# Substitutions in a minibinder for uracil phosphoribosyltransferase

The target, uracil phosphoribosyltransferase from Delftia acidovorans: MSTLHLIDHPLVQHKLTLMRRKEASTNSFRRMLGELSTLMAYEITRDMPLQDIEIETPLETMTGKVIDGKKLVLVSILRAGNGFLDGMLNVVPGARIGHIGLYRDPETLQPVEYYFKMPSEMEERDVLVVDPMLATGNSAAAAVARLKQLNPKSIKFMCLLAAPEGVATMQKAHPDVDIYTAAVDRQLDAHGYILPGLGDAGDRIFGTK

The starting minibinder, 63 residues long: MSKIEYVYQLHDLAISLRDPYDQIEAFRLIKKLLEAYPGVENIKEPVEELIRFIRENYPFKGQ

This is the structural model for those sequences.
Amino acid sequence: MSTLHLIDHPLVQHKLTLMRRKEASTNSFRRMLGELSTLMAYEITRDMPLQDIEIETPLETMTGKVIDGKKLVLVSILRAGNGFLDGMLNVVPGARIGHIGLYRDPETLQPVEYYFKMPSEMEERDVLVVDPMLATGNSAAAAVARLKQLNPKSIKFMCLLAAPEGVATMQKAHPDVDIYTAAVDRQLDAHGYILPGLGDAGDRIFGTK
Amino acid sequence: MSKIEYVYQLHDLAISLRDPYDQIEAFRLIKKLLEAYPGVENIKEPVEELIRFIRENYPFKGQ
Repeated sequence: MSTLHLIDHPLVQHKLTLMRRKEASTNSFRRMLGELSTLMAYEITRDMPLQDIEIETPLETMTGKVIDGKKLVLVSILRAGNGFLDGMLNVVPGARIGHIGLYRDPETLQPVEYYFKMPSEMEERDVLVVDPMLATGNSAAAAVARLKQLNPKSIKFMCLLAAPEGVATMQKAHPDVDIYTAAVDRQLDAHGYILPGLGDAGDRIFGTK
Repeated sequence: MSKIEYVYQLHDLAISLRDPYDQIEAFRLIKKLLEAYPGVENIKEPVEELIRFIRENYPFKGQ
């Protein structure tokens, strides 16, 4: 059964509050998103396995512990998910990057894939799917379903904000995928926006508002 | 500009169109372009042509 992980660290909550403010500039929003993604990555990677390597300090040889960063694939749901990538790569610079581009068909209300690019050998990798917003959950569920076709070792999902509706969609469709978020907000509005939310994350990241 | 940066730009353009049916058509055109150049990183010319086509043929939100 999937677990919803609320990342409620005071620094994460502080920065999320500042990002929610309507007056936060594009540059400020983008900077804080990078900082939040780094902090959240710290929490989400807690269970990554370590391996031994031999290194030389300026004084002597020792056995150190490292992660194998290339076993982690960060999958961005376009376009807003890319805002997480830089901050995550600060923590795990060896991580590989995948992208999935989806849009919502206004007739069927279903996600339609227009772009899918993943590293090779996905069956050897642990996947973290990233999108700032888990609203209806339809895009997230479609992205995870598509990635499961590549048979990765594991899949986790991370967002800044979730609506209860989106969490329910994901848990029903993918009970094996844990969800990490900084907040679960009250509800979706009639148009699928998270309330109280932070507006359109893509617009705020790219300055299109 | 890298290929992924063009993908972001094209996505932005598509969702900025006024009519949802035009948005669907724009995404179909974007998909066709990307499928035509799967191993090619420099897609500047076909992307600029597609942007120009979309701007000339579809009204935008707020217009």

The target site centres on strands carrying His99, Tyr103, Glu113, Tyr114, Tyr115 and Lys117. Around them lie helical Arg79 and Asn82 and the loop residues Leu78, Pro106 and Glu107. Every residue named here with a number above 63 is the target's, and the rest are the binder's.

None of these binders has been made or tested, so structures and outcomes alike are predictions. Each design modifies the working design, the best so far, and is compared with it.

## Valine 7 to leucine, tyrosine 8 to asparagine, isoleucine 24 to tyrosine, phenylalanine 27 to leucine

Q: On binder helix 1, Val7 touches target Tyr114 and Tyr115, while Tyr8 meets Leu78 and Arg79 and hydrogen-bonds to Asn82. On helix 2, Ile24 touches Tyr103 and Pro106, and Phe27 touches Tyr103 and Tyr114. Is replacing all four worth pursuing?

A: Not for binding, which is predicted to stay about the same. The binder sits differently: Leu7 meets Tyr103 and Tyr114, Asn8 and Tyr24 hydrogen-bond to the backbones of Tyr114 and Arg79 respectively, and Leu27 only grazes the target. New contacts may offset lost ones. We keep the starting design.

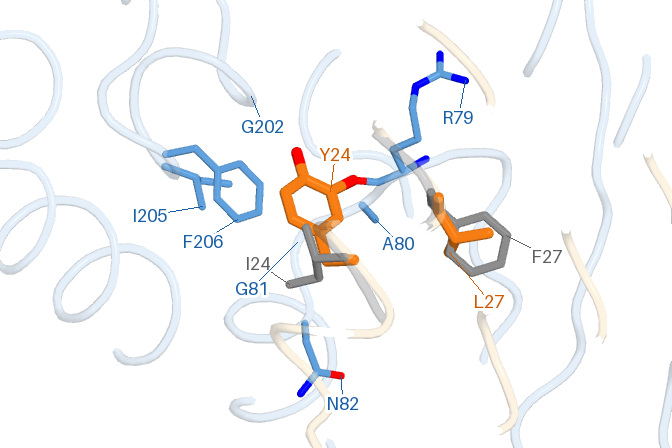
Isoleucine 24 to tyrosine and phenylalanine 27 to leucine near target Arg79, Ile205 and Phe206, with the old binder overlaid on the new pose (old side chains gray, new orange, target blue). Only one of the repeated predictions is pictured each time, with dashes for its possible hydrogen bonds; the text counts only contacts that most of the models share.

## Leucine 34 to serine

Q: Leu34, on helix 2, rests against target Tyr114 and Tyr115. How does serine here change affinity?

A: It probably lowers it greatly, and the prediction yields no reliable placement for the binder. Small, polar serine likely cannot cover the two rings as leucine does.

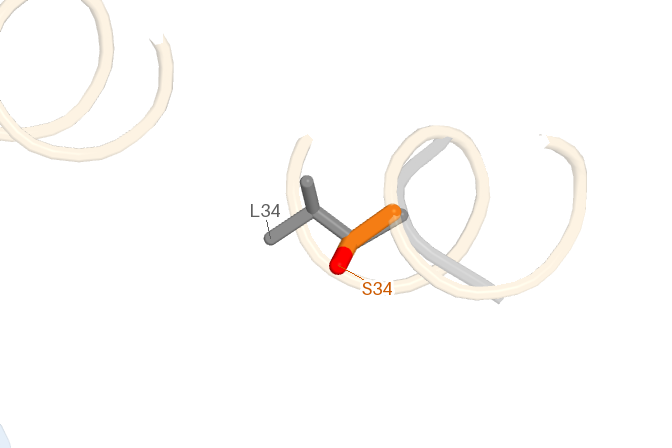
Leucine 34 to serine, with the old binder overlaid on the new pose and no target residue near enough to draw.

## Isoleucine 4 to aspartate, tyrosine 8 to glycine

Q: On helix 1, Ile4 touches target His99 and Tyr115, and Tyr8 meets Leu78, Arg79 and Asn82. How does this pair of substitutions compare with the working design?

A: It probably underperforms, and its contacts are uncertain. Lost nonpolar surface could be responsible, as could glycine's tendency to loosen a helix.

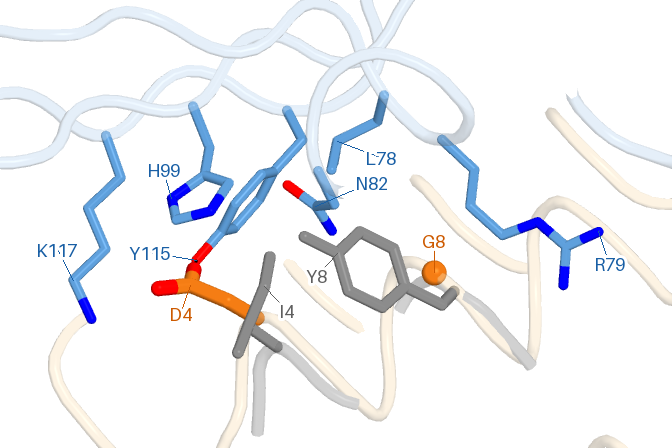
Isoleucine 4 to aspartate and tyrosine 8 to glycine, with target Arg79, Asn82, His99 and Tyr115.

## Isoleucine 4 to glutamate, aspartate 12 to glutamine

Q: Ile4 lies against target His99 and Tyr115, while Asp12, further along helix 1, forms a salt bridge with Arg79. Do these substitutions enhance binding?

A: No, predicted binding is diminished. Glu4 gains a hydrogen bond to Tyr115 and a salt bridge with Lys117, and Gln12 hydrogen-bonds to Arg79. However, the original charge pair is gone, and Val7, His11 and Ile24 lose some packing. The new polar contacts apparently do not repay those losses.

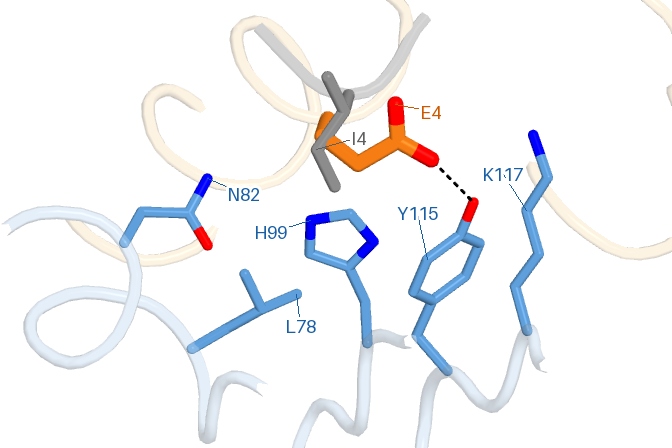
Isoleucine 4 to glutamate, with target His99, Tyr115 and Lys117.

## Tyrosine 8 to serine, leucine 34 to valine

Q: Tyr8 meets target Leu78, Arg79 and Asn82, and Leu34 covers Tyr114 and Tyr115. Does shrinking both make binding worse than in the working design?

A: Yes, it is predicted to be far worse, with no dependable bound structure. Valine may fall short of the rings, as serine 34 presumably does, though losing Tyr8 could contribute.

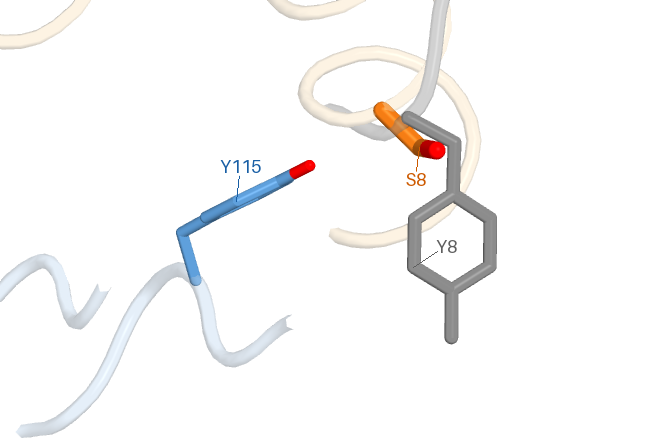
Tyrosine 8 to serine, with target Tyr115 and the old binder overlaid on the new pose.

## Tyrosine 8 to valine, proline 46 to glutamate

Q: Tyr8 touches target Leu78 and Arg79 and hydrogen-bonds to Asn82. Pro46, in helix 3, has no lasting target contact. Would this variant outcompete the working design?

A: Plausibly yes, by a slight predicted margin, and it becomes the working design. Val8 touches target Phe206 instead, while Glu46 stays off the interface. Removing proline may steady helix 3, but neither substitution is tried alone.

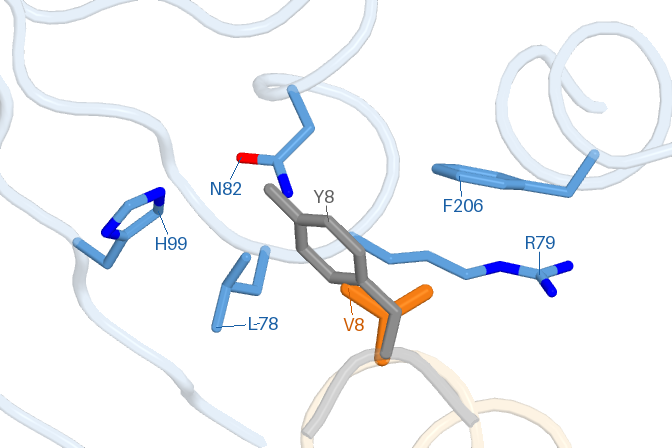
Tyrosine 8 to valine, with target Leu78, Arg79, Asn82 and Phe206.

## Valine 8 to threonine, isoleucine 30 to tryptophan

Q: Val8 touches target Phe206, and Ile30, on helix 2, touches Tyr114. Is this variant worth pursuing for binding?

A: No, it is expected to bind far worse, and its position on the target is unresolved. Tryptophan may crowd Tyr114, although threonine's added polarity could also matter.

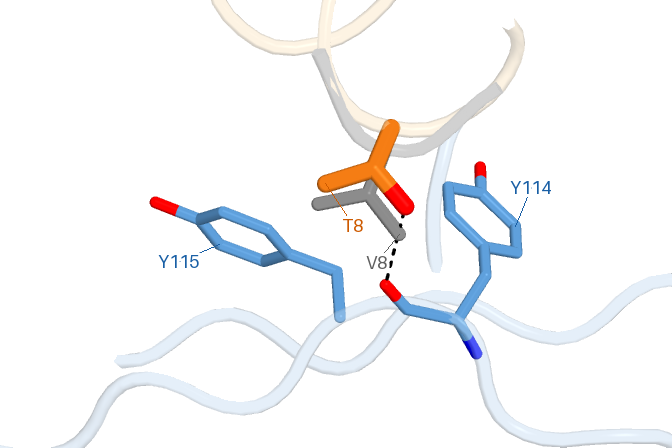
Valine 8 to threonine, with target Tyr114 and Tyr115 and the old binder overlaid on the new pose.

## Isoleucine 30 to tyrosine

Q: Ile30 sits against target Tyr114. How does tyrosine here, on its own, change affinity?

A: It probably lowers it sharply, and no trustworthy complex emerges. Together with the tryptophan design, this suggests that position 30 lacks room for an aromatic ring.

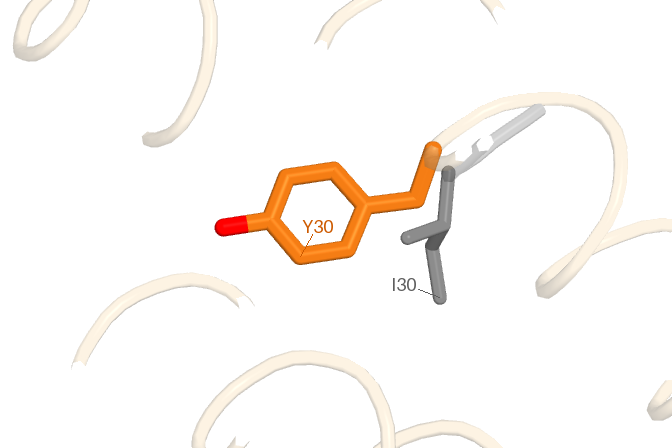
Isoleucine 30 to tyrosine, with the old binder overlaid on the new pose and no target residue within drawing range.

## Tyrosine 21 to lysine, isoleucine 24 to valine

Q: On helix 2, Tyr21 touches and hydrogen-bonds to target Glu107, and Ile24 meets Tyr103 and Pro106. How does this variant measure up to the working design?

A: It probably outperforms it, and we carry both substitutions forward. Val24 keeps the same partners, while Lys21 makes no persistent contact. A smaller residue 24 may fit more comfortably, but the contacts do not explain the gain.

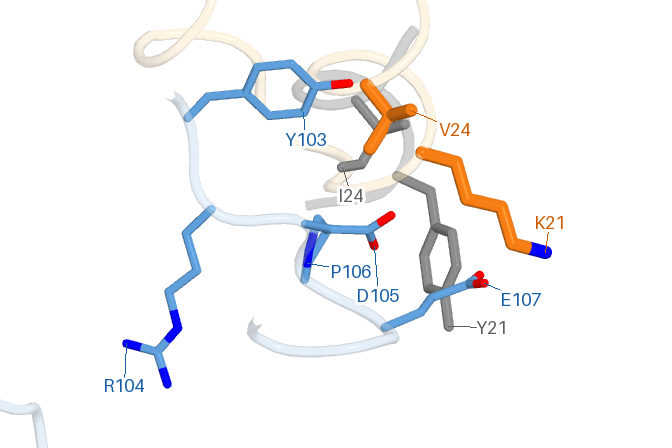
Tyrosine 21 to lysine and isoleucine 24 to valine, with target Tyr103, Pro106 and Glu107.

## Valine 7 to phenylalanine

Q: Val7, on helix 1, contacts target Tyr114 and Tyr115. Does phenylalanine enhance binding?

A: No, computed binding is greatly diminished, and the binder cannot be placed reliably. The ring is probably too bulky for the space beside these tyrosines.

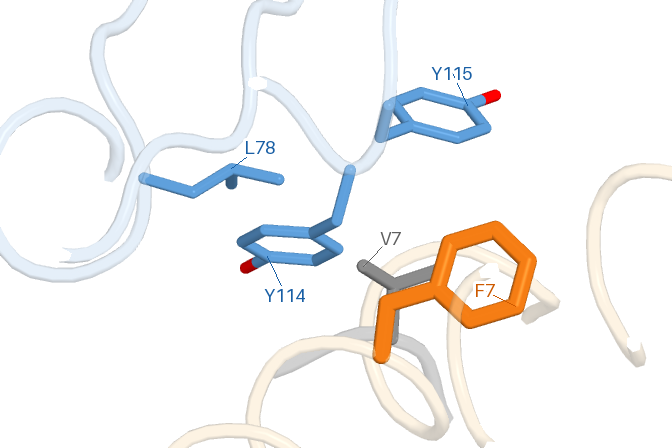
Valine 7 to phenylalanine, with target Leu78, Tyr114 and Tyr115.

## Valine 8 to tyrosine, valine 24 to alanine, proline 38 to glutamate, valine 40 to isoleucine

Q: Val8 now touches target Arg79 and Phe206, and Val24 touches Tyr103 and Pro106. In a binder loop, the Pro38 backbone hydrogen-bonds to Lys117, while Val40 has no regular target partner. Is this variant worse at binding?

A: No, the two are predicted to be comparable, so the working design stands. Tyr8 regains Leu78 and the Asn82 hydrogen bond, Ala24 retains only Pro106, and neither loop residue holds the target. Gains and losses may cancel.

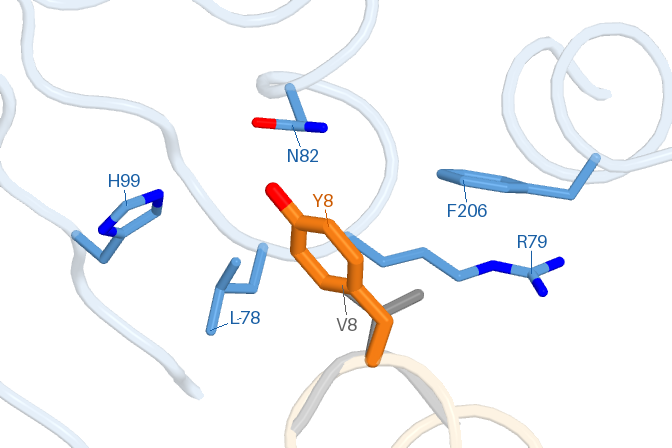
Valine 8 to tyrosine, with target Leu78, Arg79, Asn82 and Phe206.

## Valine 8 to tyrosine, lysine 21 to tyrosine, valine 24 to alanine, arginine 28 to lysine

Q: Val8 meets target Arg79 and Phe206, and Val24 meets Tyr103 and Pro106. Lys21 and Arg28, on helix 2, lack stable target contacts. Would this variant outcompete the working design?

A: Yes, it is predicted to, and it becomes the working design. Tyr8 meets Leu78, Arg79 and Asn82 and hydrogen-bonds to His99. Tyr21 lies against Pro106 and Glu107, Ala24 keeps both partners, and Lys28 brushes Tyr103. Elsewhere, Ile4 trades Leu78 for Tyr115, and Lys31 gains a hydrogen bond to the Glu113 backbone.

The previous design also has Tyr8 and Ala24, so their company seems to matter. Perhaps a large residue 21 complements a small residue 24 around Pro106.

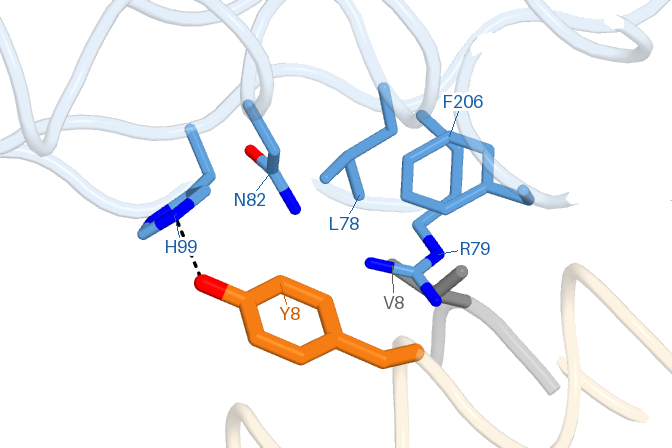
Valine 8 to tyrosine, with target Leu78, Arg79, Asn82 and His99.

## Lysine 31 to glutamine

Q: Lys31, on helix 2, lies along target Tyr114 and hydrogen-bonds to the Glu113 backbone. Is glutamine worth pursuing?

A: Not for binding, which is modelled as essentially unchanged. Glutamine makes both contacts, suggesting that reach and a hydrogen-bond donor matter more than charge. Lys31 stays.

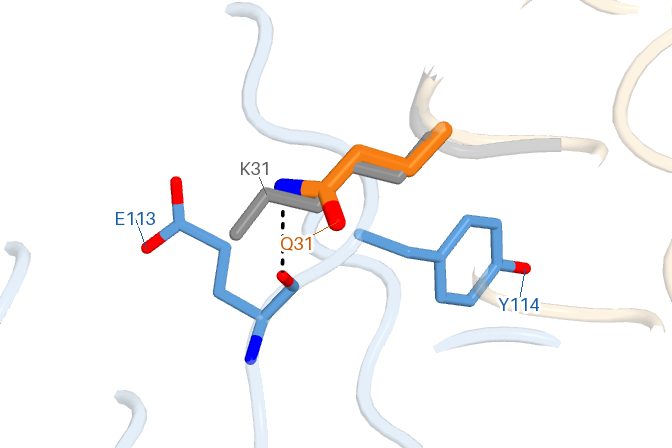
Lysine 31 to glutamine, with target Glu113 and Tyr114.

## Isoleucine 4 to serine, histidine 11 to tyrosine

Q: Ile4 touches target His99 and Tyr115. His11, also on helix 1, sits among Leu78, Arg79 and Tyr114, hydrogen-bonding to the last. How do these substitutions change affinity?

A: They probably lower it greatly, leaving no credible bound arrangement. Serine may sacrifice packing and tyrosine may overfill histidine's space, but we cannot separate the effects.

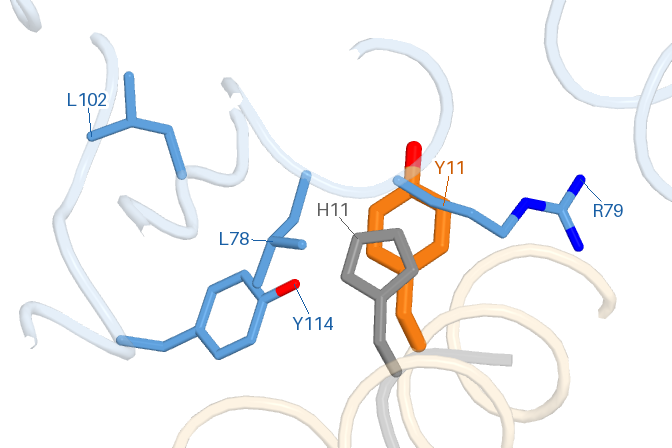
Histidine 11 to tyrosine, with target Leu78, Arg79, Leu102 and Tyr114.

## Isoleucine 15 to glutamate

Q: Ile15, on helix 1, makes no consistent target contact. How does glutamate here compare with the working design?

A: It probably matches it, so Ile15 stays. Glu15 only skims target Arg79, apparently too loosely for a useful charge pair. Meanwhile Ile4 picks up Leu78, and Tyr8 loses its hydrogen bond to His99.

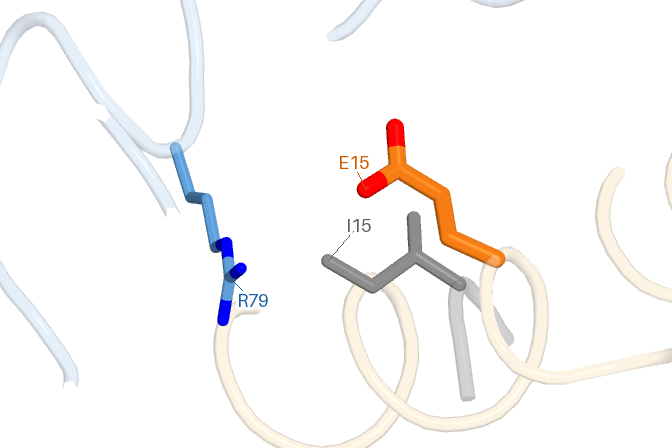
Isoleucine 15 to glutamate, with target Arg79.

## Proline 38 to aspartate

Q: In the current working design, the loop residue Pro38 has no sustained target contact. Does aspartate enhance binding?

A: Yes, predicted binding is enhanced, and we keep the substitution. Asp38 forms a salt bridge with target Lys117, the likely source of the gain. The earlier Glu38 makes no such bridge, so side-chain length or the accompanying substitutions may matter too.

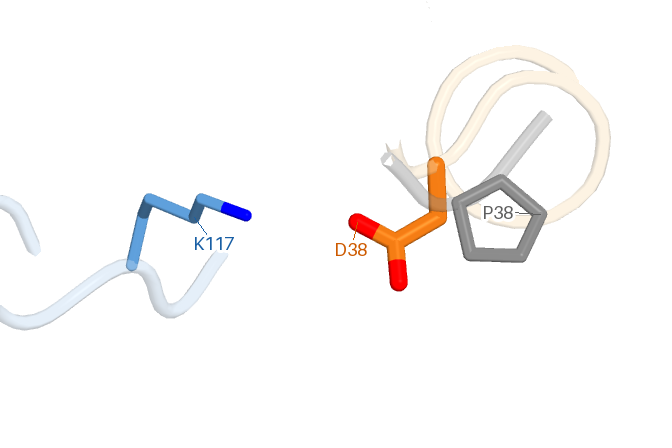
Proline 38 to aspartate, with target Lys117.

## What this target wants from a binder

The best design overall: MSKIEYVYQLHDLAISLRDPYDQAEAFKLIKKLLEAYDGVENIKEEVEELIRFIRENYPFKGQ

It is predicted to bind far better than the start, with a confidently modelled interface. Its net substitutions are isoleucine 24 to alanine, arginine 28 to lysine, proline 38 to aspartate and proline 46 to glutamate.

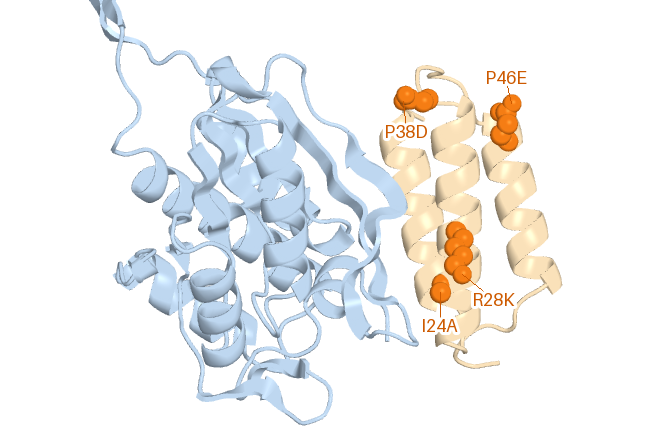
The whole final complex, with the target pale blue, the binder pale orange and side chains that differ from the start as orange spheres.

The predictions favor a closely fitted nonpolar face over target Tyr103, Tyr114 and Tyr115, built from binder Ile4, Val7, Phe27, Ile30 and Leu34. Near target Pro106, they favor a small residue 24, paired in the best design with Tyr21.

Around that face, the favored design places polar groups within reach of specific target partners: Asp12 with Arg79, Asp38 with Lys117, His11 with Tyr114, and Lys31 with the Glu113 backbone, where glutamine serves equally. Position 8 accommodates valine or tyrosine, the latter hydrogen-bonding to Asn82 and His99.

The predictions argue most clearly against aromatic rings at binder positions 7 and 30 and serine at 34. Polar residues at 4, tyrosine at 11 and valine at 34 also look unfavorable, though each appears only alongside another substitution.